# Interface edits in an antibody Fv against Atlauavirus glutaredoxin

Target, glutaredoxin from Atlauavirus: MYTLYSKLNCSHCKAIENVFDLKNIPYTKKTLGLDFTKVEFMEQFGRTTFPRVVSNEGVVLGGASETVKILKEQGIL

Starting Fv, with VH and VL each numbered sequentially: VH: EVQLVQSGAELKKPGESLKISCKASGYTSDKALNVWVRQMPGEGLEWMGSILQEFDVDRYSLSFEGRVTFSVDKSTTTAYLQWSSLKVSDSAIYYCARIVEDSDDVDTDIPWGQGTLVTVSS VL: DIVMTQSPSSLSASVGDRVTITCRASQSVGDKVNWYQQKPGKAPKVLIYAASKLQSGIPSRFSGSGSGSHFTLTISSLQPEDFATYYCQEFRLKGDHTFGQGTKVEIK

In silico complex, binder last:
């Protein structure tokens, strides 16, 4: 179970959602302004961009491209 | 407008390999889902699987997993469908389609290729 | 594992008739159903997407309705050029993109 930290109108967020959906990878999406604030995001991840993907174990995988690379290396994609 | 042009008809023998192509032209998005569909003679449409262009992430229908391989060349915007060892039962028309899941576009076309006839006989 | 079941498998109708084709999904697909027309020797053409939205360039005599697991395609006044086979398809990225078995419409 992955957690996707996203925002509205975010093409990279949509890209990783499409990957998870196509491969039937379970995830929870959290949306800026609905599920967390910008301050909370910066406290958790630092100054960075959307999306951020976090594993069930709490490991930050990164954005869309980094997540795909890691999951392919792990054989999950 | 996006147009899909597929490679020409193929006449093959059992056991041979084959790679057919589906080239997109016009304005295209790297967020495209490239879809492959089989139609056996006199039968309906059958989804074979799909590949997301942006990350080369694919999913095969259960019936086709292990039987075919999808790939995409981003530089030419061309999707490929490949067999390592054809069977007579692979004789069919193969269609490609291209779907963009990127935008809130209200008038989204779903272009289809013209089809590629594959005939496998001894 | 979504099965899309169309009804009827075929029908004959006269020009001007109202034609209704149904499609039932084995589980809920929300509004993620497309309808296609296919003429002999031609690639399929999208008529309706997202259950009820008319594809650009498609005549207004075609309409779609439904959500969840029951969907319909309606041709309000059948024309000679509507002789074709019609397919429904569930179209969720998580789904199997399964097509119905098709409905052949013959003009009497």
């Amino acid at each position: 179970m992955y957690t996707l930290y996203s925002k509205l109108n975010c093409s990279h967020c949509k890209a990783i959602e499409n990957v998870f959906d196509l491969k039937n990878i379970p995830y929870t999406k959290k949306t800026l302004g609905l599920d967390f604030t910008k301050v909370e995001f910066m406290e958790q991840f630092g100054r960075t961009t959307f999306p951020r993907v976090v594993s069930n174990e709490g490991v930050v995988l990164g954005g869309a491209s980094e997540t795909v690379k890691i999951l392919k290396e792990q054989g999950i994609l | 407008e996006v147009q899909l042009v597929q490679s020409g008809a193929e006449l093959k023998k059992p056991g041979e390999s084959l790679k057919i192509s589906c080239k997109a032209s016009g304005y295209t998005s790297d967020k495209a889902l490239n879809v492959w569909v089989r139609q056996m003679p006199g039968e309906g449409l059958e989804w074979m699987g799909s590949i997301l262009q942006e990350f080369d992430v694919d999913r095969y229908s259960l019936s086709f997993e292990g039987r075919v391989t999808f790939s995409v060349d981003k530089s030419t915007t061309t999707a490929y469908l490949q067999w390592s060892s054809l069977k007579v039962s692979d004789s069919a028309i193969y269609y490609c389609a291209r779907i963009v899941e990127d935008s809130d576009d209200v008038d989204t076309d779903i272009p289809w290729g013209q089809g590629t006839l594959v005939t496998v006989s001894s | 594992d979504i099965v899309m079941t169309q009804s009827p498998s075929s029908l004959s109708a006269s020009v001007g008739d109202r034609v209704t084709i149904t499609c039932r999904a084995s589980q809920s697909v929300g509004d993620k159903v497309n309808w296609y027309q296919q003429k002999p020797g031609k690639a399929p053409k999208v008529l309706i997407y997202a259950a009820s939205k008319l594809q650009s360039g498609i005549p207004s005599r075609f309409s779609g309705s439904g959500s969840g697991s029951h969907f319909t395609l309606t041709i309000s006044s059948l024309q000679p050029e509507d002789f074709a086979t019609y397919y429904c398809q569930e179209f969720r990225l998580k789904g199997d993109h399964t097509f119905g078995q098709g409905t052949k419409v013959e003009i009497k």

All structures and binding outcomes described here were computed, not measured.

## VH Leu52Phe and VH Glu54Asp

Against the starting design, this mutant was at a large predicted disadvantage. Phe52 met the same helical target residues as leucine (Asn18, Val19 and Leu22), while Asp54 lost a marginal contact with target Ala15. The pose shifted, possibly to accommodate the bulkier ring.

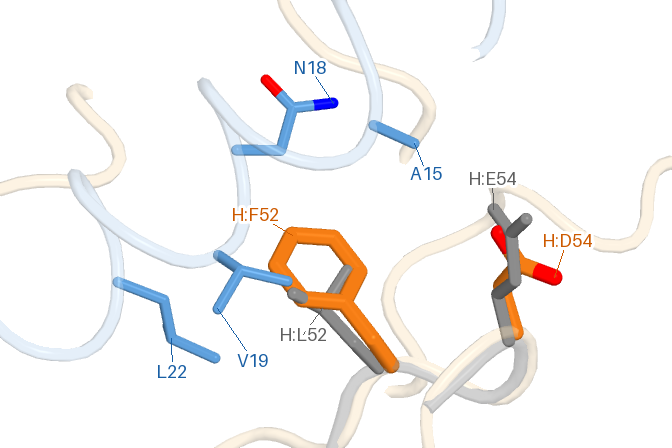
VH Leu52Phe and Glu54Asp beside target Ala15, Asn18, Val19 and Leu22, with old side chains gray, new ones orange and target residues blue. In every panel, a dashed line is a polar contact in that particular model; the discussion ignores those that don't recur across predictions.

## VL Val33Leu and VL Lys94Arg

These edits improved predicted binding, and the mutant became the current lead. In CDR-L3, Arg94 kept lysine's packing and salt bridge with target Asp21, and also reached the adjoining loop, packing against Asn24 and hydrogen-bonding to the Ile25 backbone. Its branched guanidinium group plausibly served both sites at once. VL position 33 made no steady target contact either way, and VH Glu101 gained a backbone hydrogen bond to target Asn18.

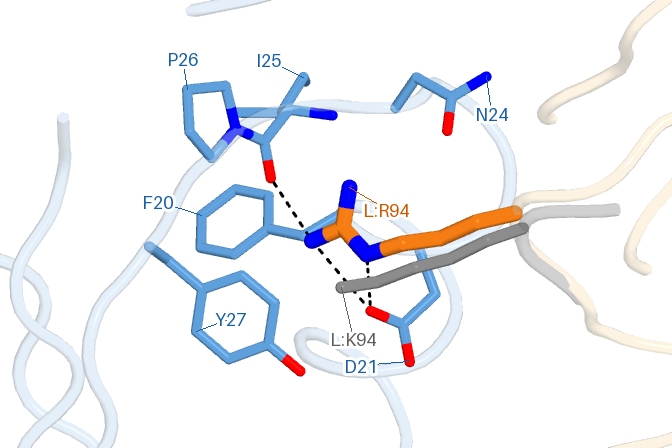
VL Lys94Arg beside target Asp21, Asn24 and Ile25.

## VH Asp102Glu and VL Leu93Asn

This mutant looked like a step backward in the predictions. Leu93 had rested against target Asn18, Asp21 and Leu22, whereas the polar Asn93 made no steady contact. Glu102, like aspartate, only grazed the target. New salt bridges (VH Glu101 to target Lys14, VH Asp104 to target Lys29) apparently did not offset losses that included the hydrogen bond from VH Arg59 to the target Leu22 backbone.

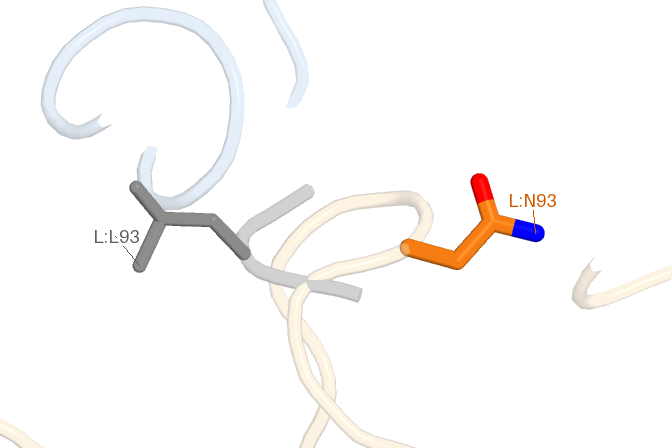
VL Leu93Asn, with the old binder laid onto the new pose and no target residue close enough to draw.

## VH Asp56Leu and VL Arg94Tyr

The prediction for this pair was much worse, and no reliable pose emerged. Asp56 had only brushed target Lys72, but Arg94 had paired with target Asp21. Uncharged tyrosine could not form that salt bridge, a possible cause.

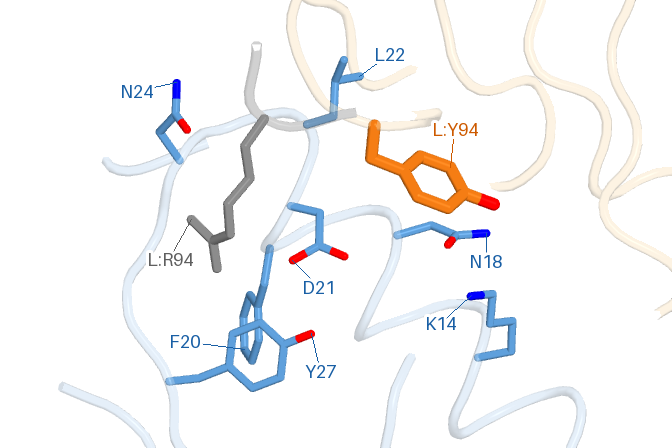
VL Arg94Tyr, laid onto the earlier design's pose, near target Asp21 and Asn24.

## VH Leu52Ile and VH Asp56Glu

These changes helped predicted binding and were carried forward. Ile52 kept the packing against target Asn18, Val19 and Leu22, Glu56 remained at the fringe of target Lys72, and VH Asp104 lost a salt bridge to target Lys14. The contacts did not explain the gain, although β-branched isoleucine may have fitted the helix face better.

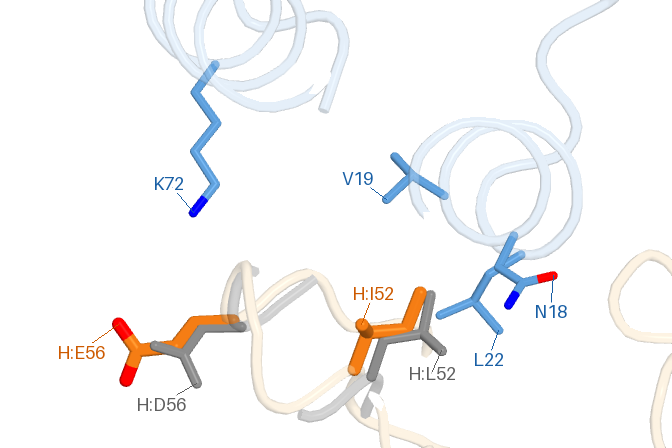
VH Leu52Ile and Asp56Glu beside target Asn18, Val19, Leu22 and Lys72.

## VH Arg59Tyr and VL Arg94Lys

The predicted advantage lay heavily with the current lead, and the mutant could not be placed confidently. Arg59 had packed against target Leu22 and hydrogen-bonded to its backbone, while Arg94 had linked target Asp21 and Ile25. Removing both arginines probably unsettled the hold on this end of the helix.

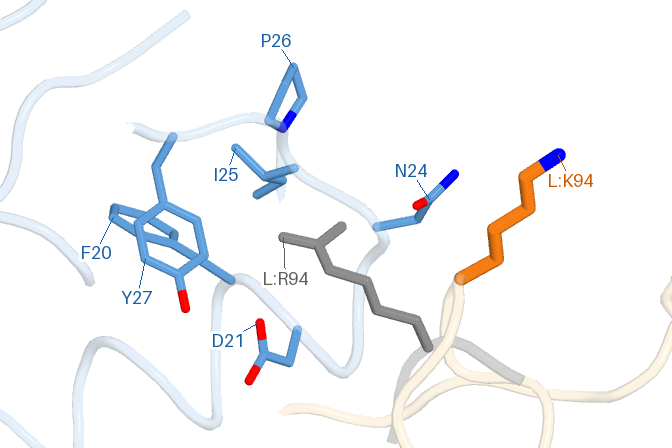
VL Arg94Lys near target Asp21, Asn24 and Ile25.

## VH Ser50Ala and VH Arg59Tyr

This combination badly hurt predicted binding. Ala50, like serine, hardly reached target Leu22. Tyr59 still packed against Leu22 but lacked the hydrogen bond to its backbone, and VL Arg94 lost its bond to target Ile25. Packing alone seemed insufficient at VH position 59.

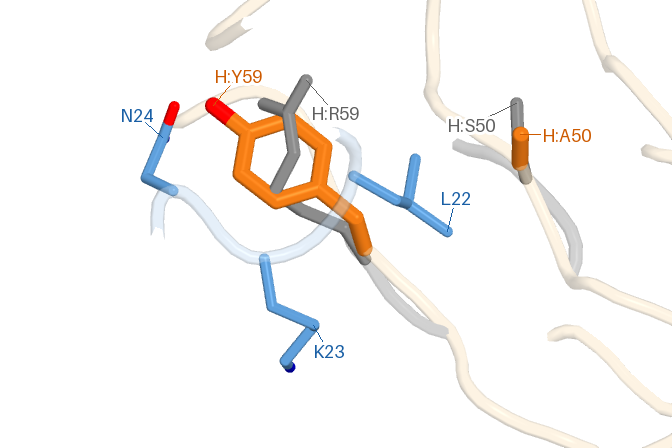
VH Arg59Tyr and Ser50Ala near target Leu22, Lys23 and Asn24.

## VH Leu33Met and VH Arg59Ile

This mutant looked like a large step backward in the modelling, which found no dependable pose. Leu33 had only skimmed target Leu22. Isoleucine's side chain could not donate Arg59's hydrogen bond, a plausible but unisolated cause.

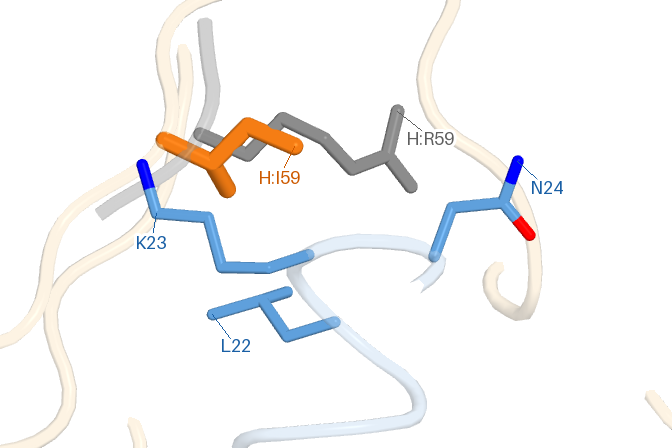
VH Arg59Ile near target Leu22, Lys23 and Asn24.

## VH Phe55Arg and VL Leu93Arg

The computed verdict was much worse, with the pose left uncertain. Phe55 had covered target Ala15, Val19, Ala64, Ser65 and Val68, with a backbone hydrogen bond to Lys72. Leu93 had lain against target Asn18 and Asp21. Both edits put charge in place of hydrophobic packing, which likely suited the largely nonpolar Phe55 site especially poorly.

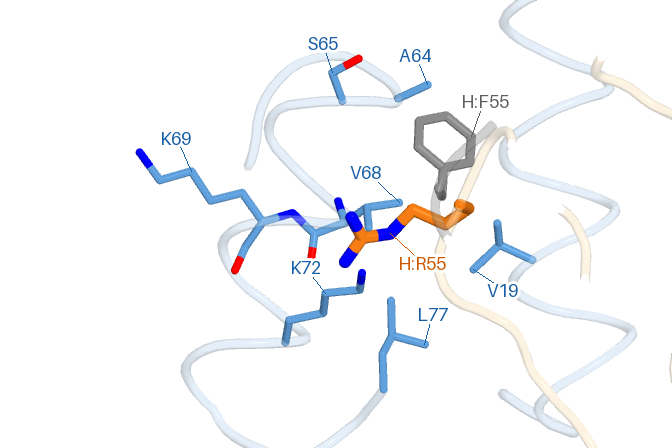
VH Phe55Arg, laid onto the earlier design's pose, near target Val19, Ala64, Ser65, Val68 and Lys72.

## VH Glu101His and VL Leu93Thr

These changes weakened predicted binding. His101 kept the backbone hydrogen bond to target Asn18 but lost the packing against target Lys14. The smaller Thr93 made no steady contact, and neighbouring VL Arg94 released target Asn24 and Ile25, suggesting that Leu93 had helped seat CDR-L3.

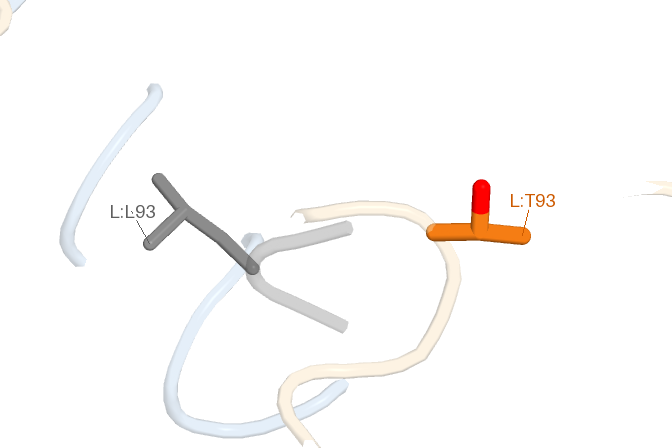
VL Leu93Thr, with the old binder laid onto the new pose and no target residue near enough to show.

## VH Ser50Gly and VH Arg59Lys

The current lead held a wide predicted advantage over this mutant. Gly50 gave up a faint contact with target Leu22. Lys59 preserved the charge and the Leu22 packing but not the backbone hydrogen bond, so charge apparently could not substitute for arginine's geometry.

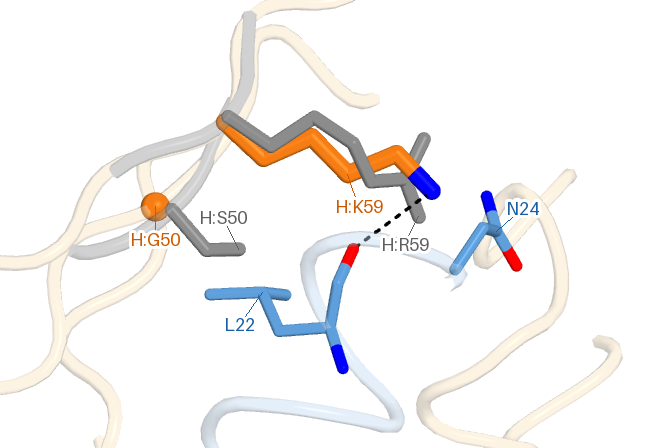
VH Arg59Lys and Ser50Gly near target Leu22 and Asn24.

## VH Ile52Phe and VL Arg94Lys

Predicted binding fell sharply with this pair. Phe52 retained target Asn18 and Val19 but lost Leu22, again suggesting a poor fit for the ring. Lys94 touched target Asp21 and made a backbone hydrogen bond with Asn24, but formed neither the salt bridge nor the Ile25 bond.

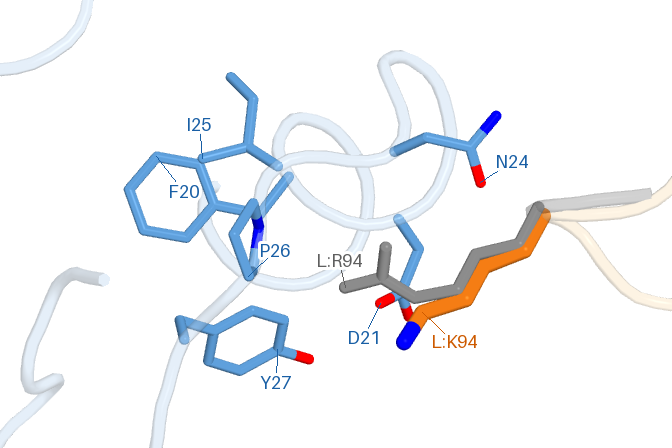
VL Arg94Lys beside target Asp21, Asn24 and Ile25.

## VH Arg59Lys and VL Arg94Lys

This mutant also looked like a step backward in the predictions. Lys59 lost the hydrogen bond to the target Leu22 backbone, and Lys94 exchanged the target Asp21 salt bridge and Ile25 bond for a backbone bond with Asn24. The decline was milder than when Arg59Lys accompanied VH Ser50Gly, hinting that glycine had carried its own cost.

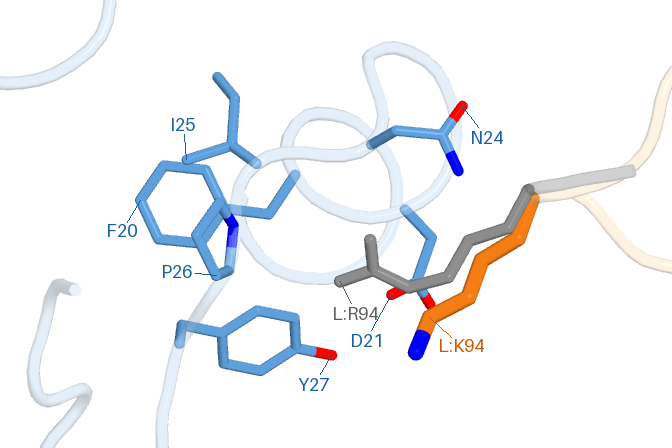
VL Arg94Lys shown with target Asp21, Asn24 and Ile25.

## VH Ile52Thr and VH Glu101Leu

The computed call was no real difference, and the current lead was retained. Thr52 lost the packing against target Asn18 and Val19 and only grazed Leu22, while VH Phe55 also left Val19. Leu101 kept the backbone bond to target Asn18 and packed against that residue instead of Lys14. A loss and a gain may have cancelled.

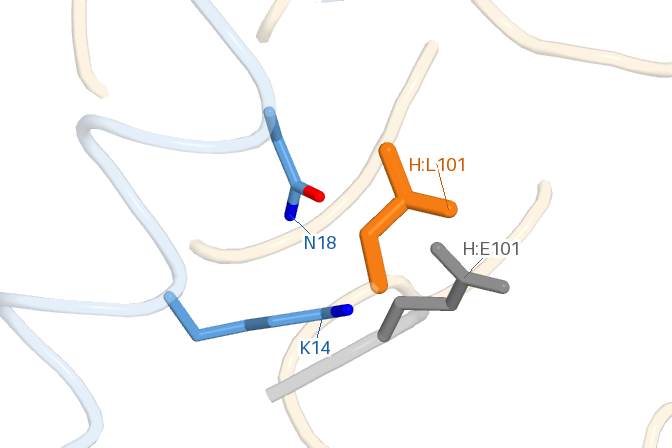
VH Glu101Leu beside target Lys14 and Asn18.

## VL Leu93Asn and VL Arg94Thr

These changes greatly hurt predicted binding. Asn93 kept contact with target Asp21 but not Asn18. Thr94 merely brushed target Asn24, losing the Asp21 salt bridge and the Ile25 bond. These short, neutral side chains seemed unable to span the helix and adjoining loop.

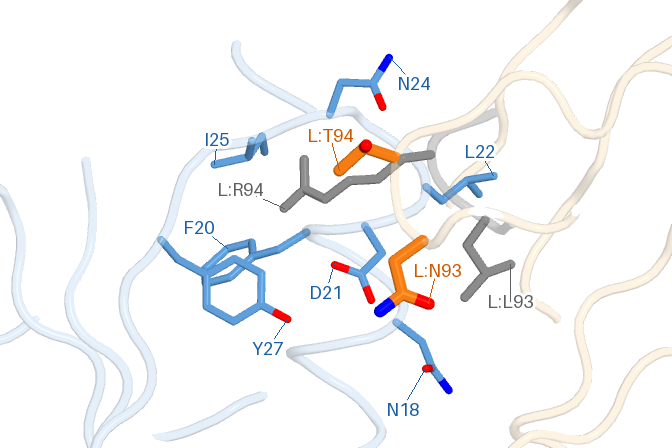
VL Arg94Thr and Leu93Asn near target Asn18, Asp21, Asn24 and Ile25.

## VH Leu33Gln and VH Glu54Arg

The predictions strongly favored the current lead over this mutant. Gln33 stayed at the edge of target Leu22, and Arg54 brushed target His12 rather than Ala15. These marginal contacts explained little, but VH Phe55 lost target Ser65 and VL Arg94 lost its Ile25 bond, suggesting an indirect disturbance.

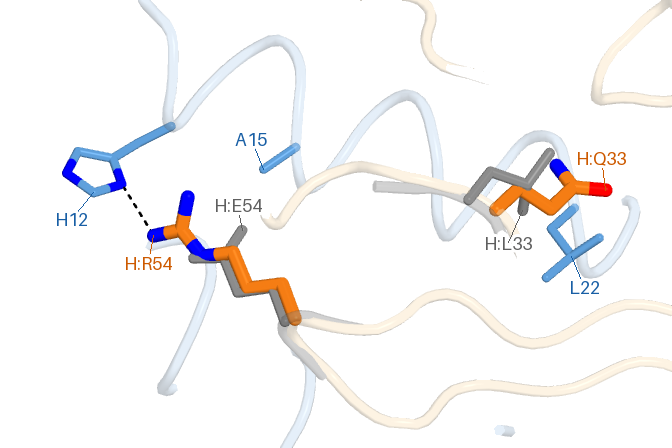
VH Glu54Arg and Leu33Gln near target His12, Ala15 and Leu22.

## VH Glu101Leu and VL His97Gln

This pair helped predicted binding and became the current lead. Leu101 again traded target Lys14 for packing against Asn18 and kept its backbone hydrogen bond, this time with VH Ile52 intact. Gln97 lightly touched target Leu22, where histidine had made no steady contact. The added Asn18 packing plausibly contributed, although neither edit was tested alone.

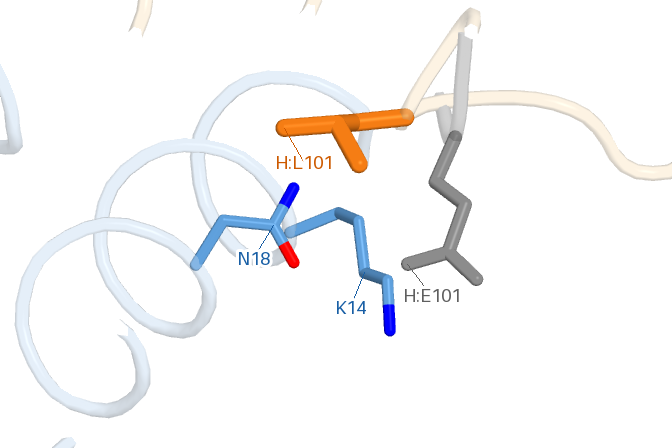
VH Glu101Leu shown with target Lys14 and Asn18.

## Final design

The best design carried VH Leu52Ile, Asp56Glu and Glu101Leu with VL Val33Leu, Lys94Arg and His97Gln. It was predicted to bind far better than the starting design, with a confidently modelled interface.

Final sequence: VH: EVQLVQSGAELKKPGESLKISCKASGYTSDKALNVWVRQMPGEGLEWMGSIIQEFEVDRYSLSFEGRVTFSVDKSTTTAYLQWSSLKVSDSAIYYCARIVLDSDDVDTDIPWGQGTLVTVSS VL: DIVMTQSPSSLSASVGDRVTITCRASQSVGDKLNWYQQKPGKAPKVLIYAASKLQSGIPSRFSGSGSGSHFTLTISSLQPEDFATYYCQEFRLRGDQTFGQGTKVEIK

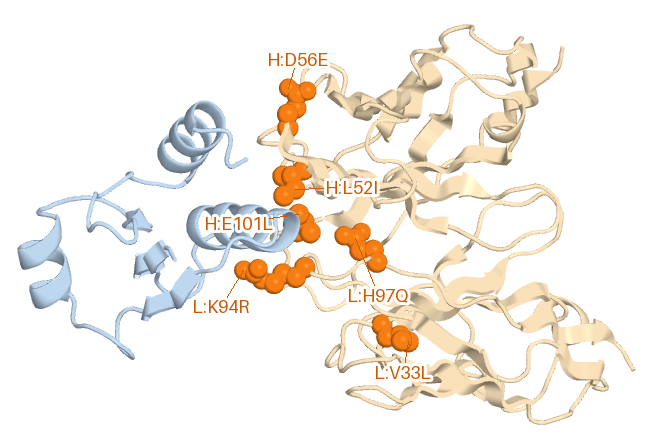
The whole final complex, with the target pale blue, the binder pale orange and side chains that differ from the start as orange spheres.

## What the predictions favored

Because edits came in pairs, preferences at single positions remained inferences. On the target helix face at Asn18, Val19 and Leu22, the predictions favored medium-sized aliphatic side chains: isoleucine at VH 52 and leucine at VH 33, VH 101 and VL 93. VH Phe55 supplied an aromatic cover from target Ala15 and Val19 across to Ser65 and Val68. The unedited VH Val57 and Asp58 engaged target Lys23.

Where the helix gave way to a loop, the predictions favored arginines, with VH Arg59 bonding to the target Leu22 backbone and VL Arg94 joining target Asp21 to the Ile25 backbone. They disfavored mutants that replaced either arginine, even with lysine, or that placed phenylalanine at VH 52, arginine at VH 55 or a polar residue at VL 93. Salt bridges to target Lys14 appeared dispensable.